The target is a PglD N-terminal domain-containing protein from Algoriphagus. The site considered here is a surface of loops that mixes hydrophobic, polar and charged side chains.

Target sequence: MDLVIIGAGKLGEHLVENFSQFNLRYNLLGFVDDNPKLKGKKVAGLPVLGGIDKYLQDKSMAVVVALTSISEKMDCVNRLSSNPRLNFPNLISSGSWISRDCIVGKGNILLNGSLFNFGTTIGNFNSFGQKCSIGHEAVIRDFCFLDEEVSIGGFSFVEDGCKFGKGVQLKQGIRIGKESVIGPLLEIKEDIKPDSHL

The starting design is a helical minibinder of 89 residues: MSLSDEEYDELKREELKELIREYDDEELLRFADELRGEDLELVYAALGYAADNPGNERAIRSVESAYRKIRRKYGRRADVIRRFLRRLR

Structure prediction before any mutation:
């Protein structure tokens, strides 16, 4: 099955340069990106094939959404929903550790060194930077972006669309309300209301 | 424009039902109508991954884990999930 990476930025480039670490048997074709100035250019040795709507409208293939803006990723996935022949595999680095009993959705990117302890639930279209730690029985819903070295305490619940800067630490049992943005290196000791920006 | 929690549930339930319809599983379709909030999200995530990746061991384990969590709440009615898993292999 053919695969394309949506987003020819730094995350996408990293995924292509290290694609063998995900141990997947896809034919990696290149990038899809809505920036028309990128069409035909090469990133990490692979071409940018075209824009999302035009290129993927009628395709039957695998797609990885490597956008770091949560709103852009949500928009992208919503636009792709009109094509039911697209698959959204997980990219799980060989250096990640996932407990056998974890529940994992689709379209997630789990970078090297990330740890998912027993009983955790990971929804759809999340990105986890290198060395993230997800504590036991924690829940990460959908469209969350965790930068490098983010630590989610056990029993915590992260609602849809939350973004965590590098090194953020959530204590045990913390609920993060939907679409919140938590700046880097913060230690969160109490629940955060939806749409918070810290 | 923000959707209410109920509107989110309805969107996710319809997406889940569209997935299930590809397999003609009427019992699971009826059970999907009973799912709300976190239970709906959990089943939707697990079944979506497994459907996209037939025979994948991680995806199969994800559905089994979801079944065990849902069974604690819904009892034997959740067994439709486990029967459905056999069709994904």
């Amino acid at each position: 099955m053919d695969l394309v990476i949506i987003g020819a930025g730094k995350l996408g480039e990293h995924l292509v340069e290290n694609f063998s670490q995900f141990n997947l048997r896809y034919n990696l074709l290149g990038f899809v990106d809505d920036n028309p100035k990128l069409k035909g250019k090469k990133v990490a040795g692979l071409p940018v094939l075209g824009g999302i709507d035009k290129y993927l409208q009628d395709k039957s293939m695998a797609v990885v959404v490597a956008l770091t803006s949560i709103s852009e990723k949500m928009d992208c996935v919503n636009r792709l929903s009109s094509n039911p022949r697209l698959n959204f595999p997980n990219l799980i680095s060989s250096g990640s550790w996932i407990s056998r009993d974890c529940i994992v959705g689709k379209g997630n990117i789990l970078l090297n060194g990330s740890l998912f302890n027993f009983g955790t639930t990971i929804g759809n279209f999340n990105s986890f930077g290198q060395k993230c730690s997800i504590g036991h029985e924690a829940v990460i819903r959908d469209f969350c972006f965790l930068d490098e070295e983010v630590s989610i305490g056990g029993f915590s619940f992260v609602e849809d669309g939350c973004k965590f800067g590098k090194g953020v630490q959530l204590k045990q049992g913390i609920r993060i309300g939907k679409e919140s943005v938590i700046g880097p290196l913060l230690e969160i000791k109490e629940d955060i209301k939806p749409d918070s920006h810290l | 424009m923000s959707l209410s929690d109920e509107e989110y549930d309805e969107l996710k339930r319809e997406e889940l039902k569209e997935l299930i319809r590809e397999y003609d599983d009427e019992e699971l379709l009826r059970f999907a109508d009973e799912l709300r909030g976190e239970d709906l999200e959990l089943v939707y995530a697990a079944l979506g991954y497994a459907a996209d990746n037939p025979g994948n061991e991680r995806a199969i384990r994800s559905v089994e884990s979801a079944y065990r969590k849902i069974r604690r709440k819904y009892g034997r009615r959740a067994d439709v999930i486990r029967r459905f898993l056999r069709r994904l292999r």

All structures and outcomes here are computed predictions, and no binding has been measured. Each trial alters the baseline, meaning the best design so far, and is compared with it.

## Trial 1: Y44E

Y44E replaces an aromatic ring on binder helix 3 with a carboxylate. The starting design has no reliable placement on the target, so Y44 has no assignable contacts. In the prediction, the change seems to hurt binding and is dropped. The variant's placement is also uncertain, leaving the result unexplained.

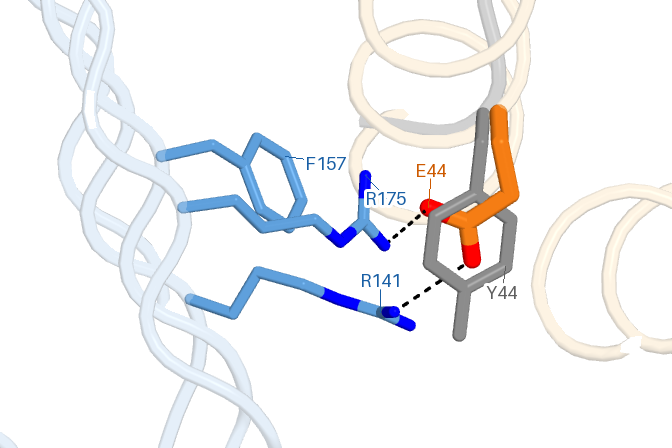
Y44E near target R141, F157 and R175, with the old binder overlaid on the new pose; the old side chain is gray, the new one orange and target residues blue. The close-ups each come from a single predicted structure, whose polar contacts are dashed; the text follows the consensus of the predictions, so the two can differ.

## Trial 2: S62V

S62V exchanges a small hydroxyl side chain on helix 4, with no known partner, for a branched hydrophobic one. It renders the binder less potent in predicted binding, so serine stays. Neither complex is defined well enough to suggest why.

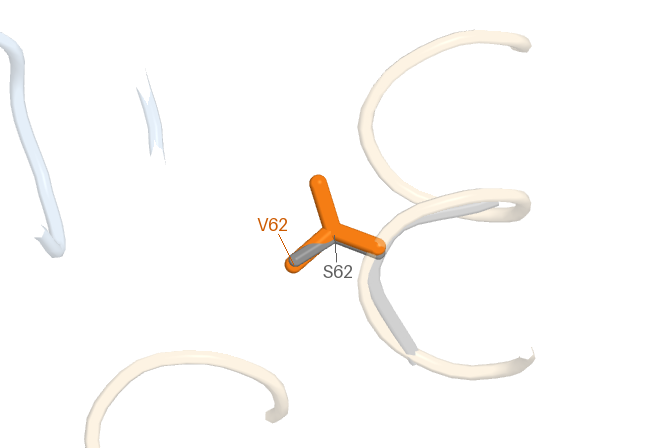
S62V, with the old binder overlaid on the new pose and no target residue close enough to draw.

## Trial 3: A46I

A46I adds hydrophobic bulk on helix 3, where the alanine's contacts are likewise unknown. On this prediction, it would make binding weaker, and it is set aside. There is again no dependable interface to interpret.

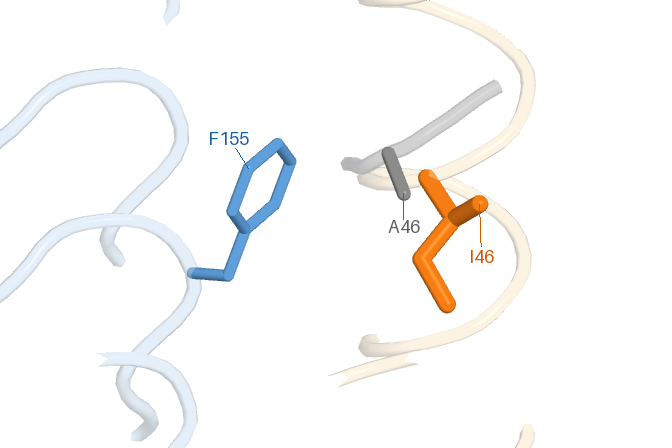
A46I near target F155, with the old binder overlaid on the new pose.

## Trial 4: N53E

N53E puts a longer, acidic side chain in a binder loop, replacing an amide with no assignable contacts. With it in place, the binder is predicted to outbind the baseline by a wide margin, and this variant becomes the baseline.

The binder now has a well-defined position. Its E53 rests against target P89 and hydrogen-bonds to the backbone of N90. Glutamate probably has the reach to anchor this loop to the target's main chain.

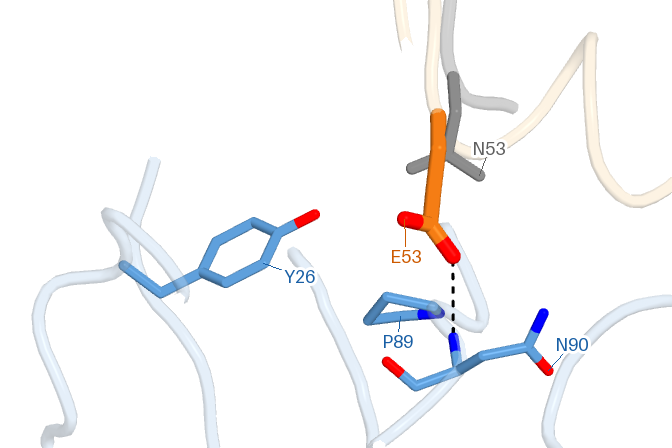
N53E with target Y26, P89 and N90.

## Trial 5: E53D

E53D keeps the charge but removes one methylene from the side chain that meets target P89 and N90. It seems to hurt modelled binding, and glutamate is retained.

D53 loses both contacts and only grazes target Y26. Hydrogen bonds appear from binder D52 to target N87 and from binder R58 to target S99, but apparently do not compensate. This suggests that charge without length is insufficient at position 53.

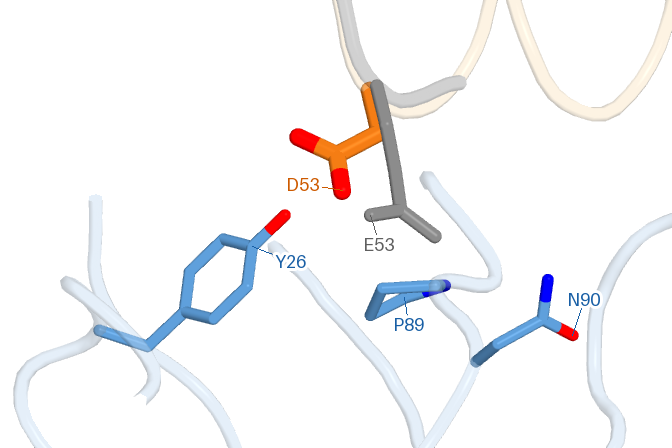
E53D with target Y26, P89 and N90.

## Trial 6: S65A

S65A removes the hydroxyl from a helix 4 serine that hydrogen-bonds to the backbone of target D101 and lies against I103. The change leaves predicted potency about the same and is not kept.

A65 contacts both D101 and I103, and the backbone of binder D52 gains a hydrogen bond to target N87. The serine's bond may add little, since it must compete with bonds to water.

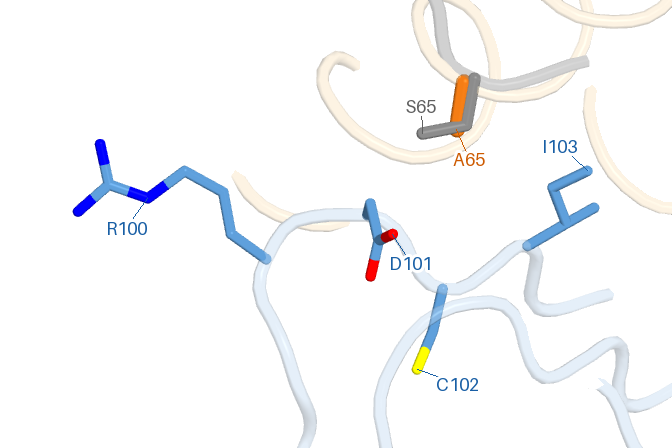
S65A with target R100, D101, C102 and I103.

## Trial 7: Y8R

Y8R places a positive charge on helix 1, where tyrosine touches target D160 and hydrogen-bonds to it. On this prediction, the change would make binding stronger, and it joins the baseline.

R8 forms a salt bridge with D160. A charged donor likely suits this carboxylate better than a neutral hydroxyl does.

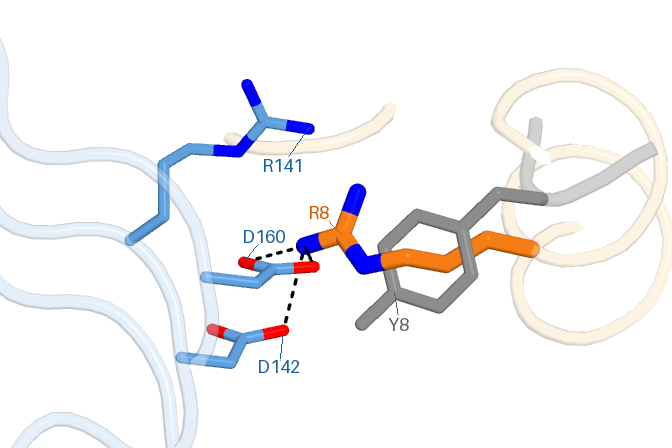
Y8R with target R141, D142 and D160.

## Trial 8: R8N+E38L+E41Y

R8N+E38L+E41Y removes three charges. Binder R8 pairs with target D160. On helix 3, E38 brushes target V139 and F157, while E41 forms a salt bridge with R141 but lies near the like-charged D142. With these changes, the binder appears to match the baseline in predicted binding, and none is adopted.

N8 only skims target K178, and L38 remains peripheral. Y41 lies against G123, R141 and D142, hydrogen-bonding to D142. Binder K69 gains a salt bridge with target E137, while binder D52 trades its bridge to K106 for packing. Gains may offset losses, but the individual effects cannot be separated.

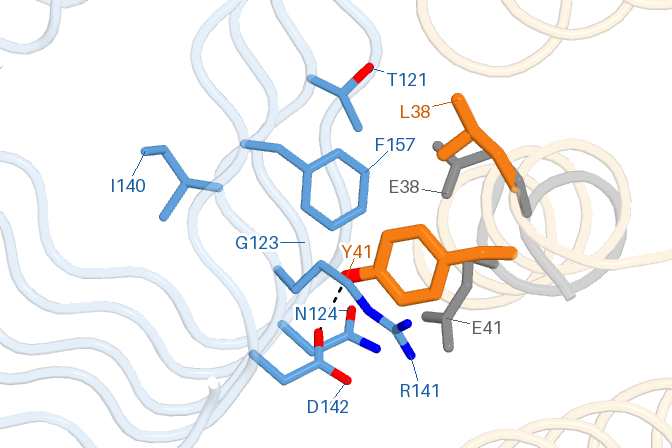
E41Y+E38L with target residues including G123, R141, D142 and F157.

## Trial 9: E53D

E53D again shortens the loop glutamate that contacts target P89 and N90, now in a binder carrying R8. It seems to hurt predicted binding and is discarded.

D53 makes no lasting contact, and binder D52 loses its salt bridge with target K106 while gaining a backbone hydrogen bond to N87. Insufficient reach remains the likely cause.

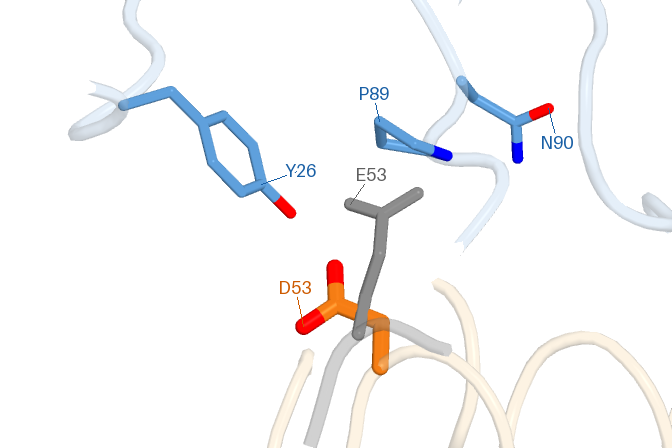
E53D beside target Y26, P89 and N90.

## Trial 10: S2M+E38M+L42Y

S2M+E38M+L42Y alters the N-terminal loop and helix 3. Binder S2 has no stable partner, E38 lightly touches target V139 and F157, and L42 sits against I103 and T121. The combination renders the binder far less potent in the prediction and is rejected.

The binder docks differently, with M2 on target F88 and K106, M38 on R141, F157 and E159, and Y42 on F157 and R175. Tyrosine may fit poorly in the leucine's place, although either methionine could also drive the shift.

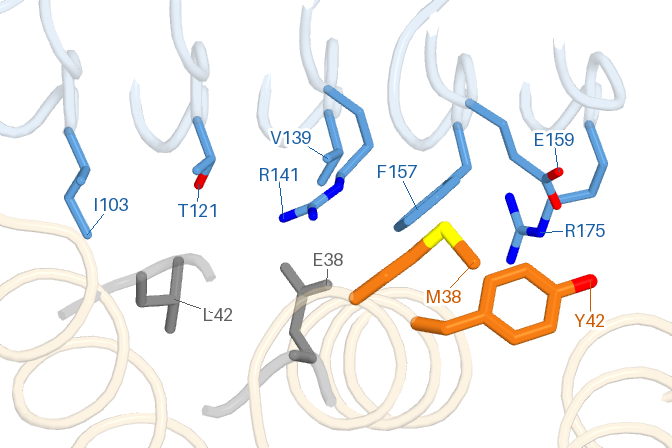
E38M+L42Y with target residues including I103, T121, R141, F157 and R175.

## Trial 11: E38K

E38K reverses the charge of the helix 3 residue that brushes target V139 and F157. On this prediction, it would make binding much weaker, so E38 stays.

K38 only grazes V139. Binder D5 now lies near the like-charged target E159, and binder D52 exchanges its K106 salt bridge for contacts with N87 and F88. Altered electrostatics may contribute, but the sparse contacts at position 38 do not explain so large a drop.

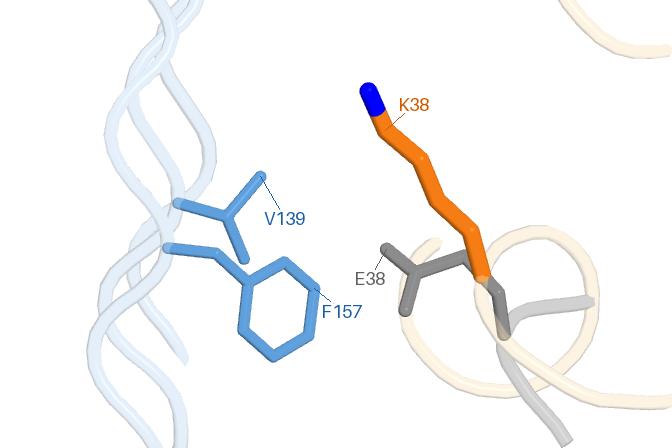
E38K with target V139 and F157.

## Trial 12: E38F+D52M+R61E

E38F+D52M+R61E makes two helix 3 acids hydrophobic and reverses a charge on helix 4. Binder E38 is peripheral, and R61 rests against the like-charged target R100. Binder D52 touches N87, hydrogen-bonds to the F88 backbone and pairs with K106. With these changes in place, the binder is expected to fall far short of the baseline, which stands.

The variant cannot be placed reliably. Methionine cannot reproduce the polar interactions of D52, a plausible cause that this trial does not isolate.

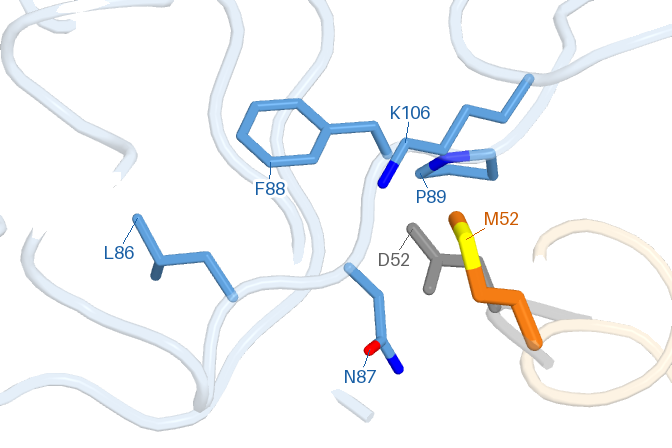
D52M with target N87, F88 and K106, the variant overlaid on the earlier design's pose.

## Trial 13: R58E

R58E puts an acid on helix 4 in place of an arginine that lies against target I98. The change seems to hurt computed binding and is not retained.

E58 has no persistent partner, although binder Y49, D52 and S65 gain contacts. Arginine's long side chain probably supplies packing that glutamate cannot, and charge may also matter.

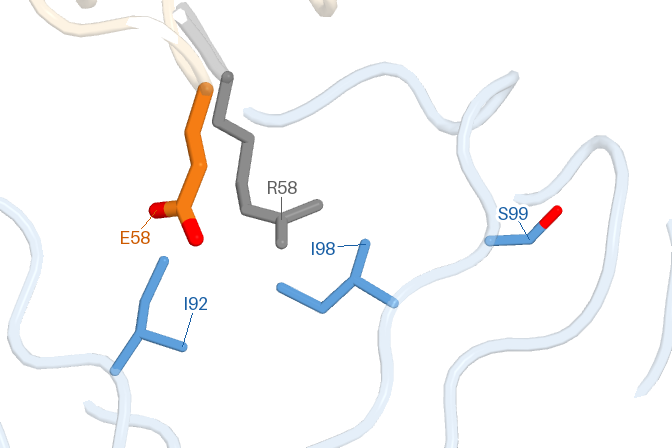
R58E with target I92, I98 and S99.

## Trial 14: A45R+E53N+N56D

A45R+E53N+N56D alters helix 3 and two loop positions. Binder A45 lightly touches target V104–K106 and I122–N124, E53 engages P89 and N90, and N56 has no steady partner. Together the changes render the binder far less potent in predicted binding, and all are dropped.

R45 contacts target G105 and G123 and pairs with D142, but approaches the positive R141. N53 keeps the P89 contact without the N90 hydrogen bond, and D56 remains unengaged. Binder R8 also loses its bridge to D160. Repulsion and the lost polar bonds could each contribute.

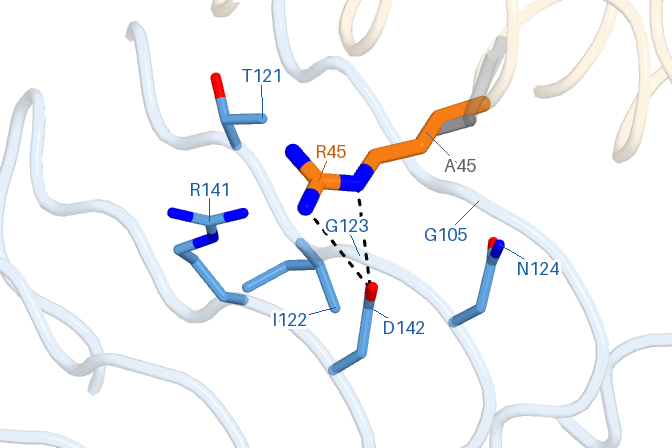
A45R with target residues including G105, G123, R141 and D142.

## Trial 15: K12L+E38P+Y49F

K12L+E38P+Y49F spans helices 1 and 3. Binder K12 forms a salt bridge with target D142 close to R141, E38 skims V139 and F157, and Y49 lies on N90, V104 and G105. On this prediction, the set would make binding much weaker, and the baseline is unchanged.

No dependable complex emerges. Proline may distort helix 3, leucine cannot form the salt bridge, and phenylalanine lacks the hydroxyl, but their separate effects are unknown.

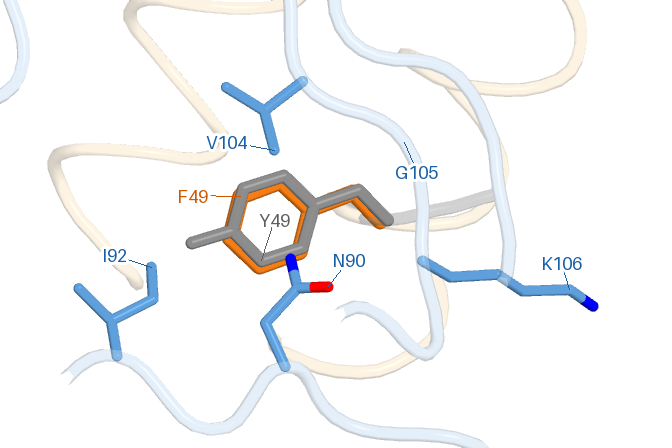
Y49F with target N90, V104 and G105, the variant overlaid on the earlier design's pose.

## Trial 16: E22R+A45Y+R61N

E22R+A45Y+R61N changes helices 1, 3 and 4. Binder E22 has no stable contact, A45 just reaches the target loops around G105 and G123, and R61 lies against the like-charged R100. With these in place, the binder is predicted to outbind the baseline, and all three are carried forward.

Y45 spreads across target G105, T121, G123, N124 and D142, hydrogen-bonding to D142. N61 keeps the R100 contact without the repulsion, and R22 grazes P84. Binder Y44 gains a hydrogen bond to N124, and R8 now touches R141. Fuller packing and charge relief are both plausible contributors.

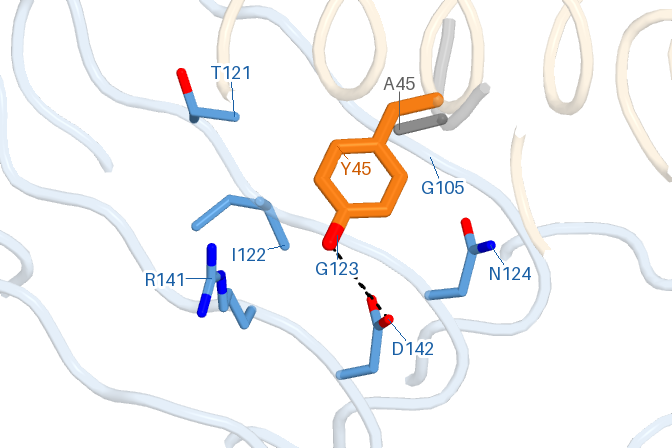
A45Y with target residues including G105, T121, G123, N124 and D142.

## Trial 17: Y45N

Y45N substitutes a small amide for the helix 3 ring that covers target G105 and G123 and bonds to D142. It seems to matter little for predicted binding, so Y45 stays.

N45 touches G105 and hydrogen-bonds to N124, while binder Y44 loses its own N124 bond and E41 its bridge to R141. The ring thus appears dispensable, and its broad packing cannot be assumed to explain the gain in trial 16.

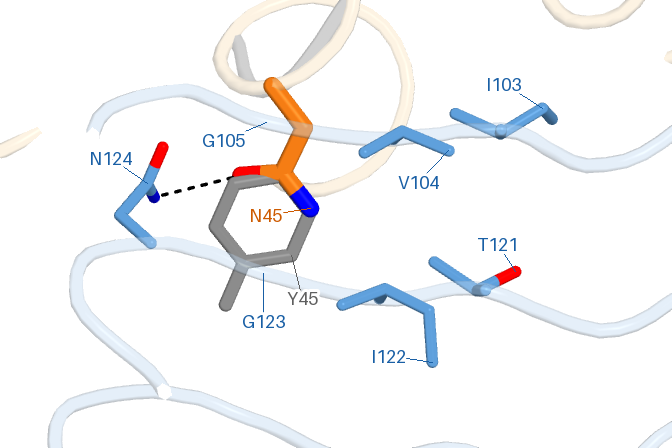
Y45N with target residues including G105, T121, G123 and N124.

## The best design and what the target favors

The best design carries Y8R+E22R+A45Y+N53E+R61N. It ranks far above the start in predicted binding and has a confidently modelled interface.

Its sequence is: MSLSDEERDELKREELKELIRRYDDEELLRFADELRGEDLELVYYALGYAADEPGNERAINSVESAYRKIRRKYGRRADVIRRFLRRLR

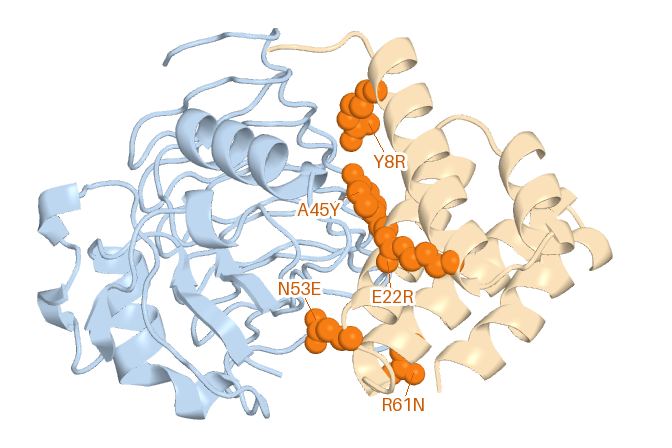
The whole final complex, with the target pale blue, the binder pale orange and side chains that differ from the start as orange spheres.

The predictions most clearly favor glutamate at binder position 53, long enough to rest on target P89 and reach the N90 backbone. Beside it, binder D52 bonds to target F88 and K106. Charge pairing is favored around target D142 and D160, which meet binder R8 and K12, while binder E41 pairs with R141. Of these four binder residues, only R8 is supported by a single change.

Packing comes from binder L42, A66 and K69 around target I103, from Y49 over V104 and G105, and from the long R58 against I92 and I98. Position 45 accepts a neutral hydrogen-bonding side chain, either tyrosine or asparagine, and position 65 accepts serine or alanine. A neutral residue at 61 may suit the neighboring target R100. Binder Y44 and S62 hydrogen-bond to target N124 and the V104 backbone, respectively.

The predictions disfavor aspartate at 53, glutamate at 58 and especially lysine at 38, as well as Y44E, S62V and A46I in the starting design. Arginine at 45, proline at 38, tyrosine at 42 and removal of D52 or K12 also warrant caution, although each is seen only alongside other changes.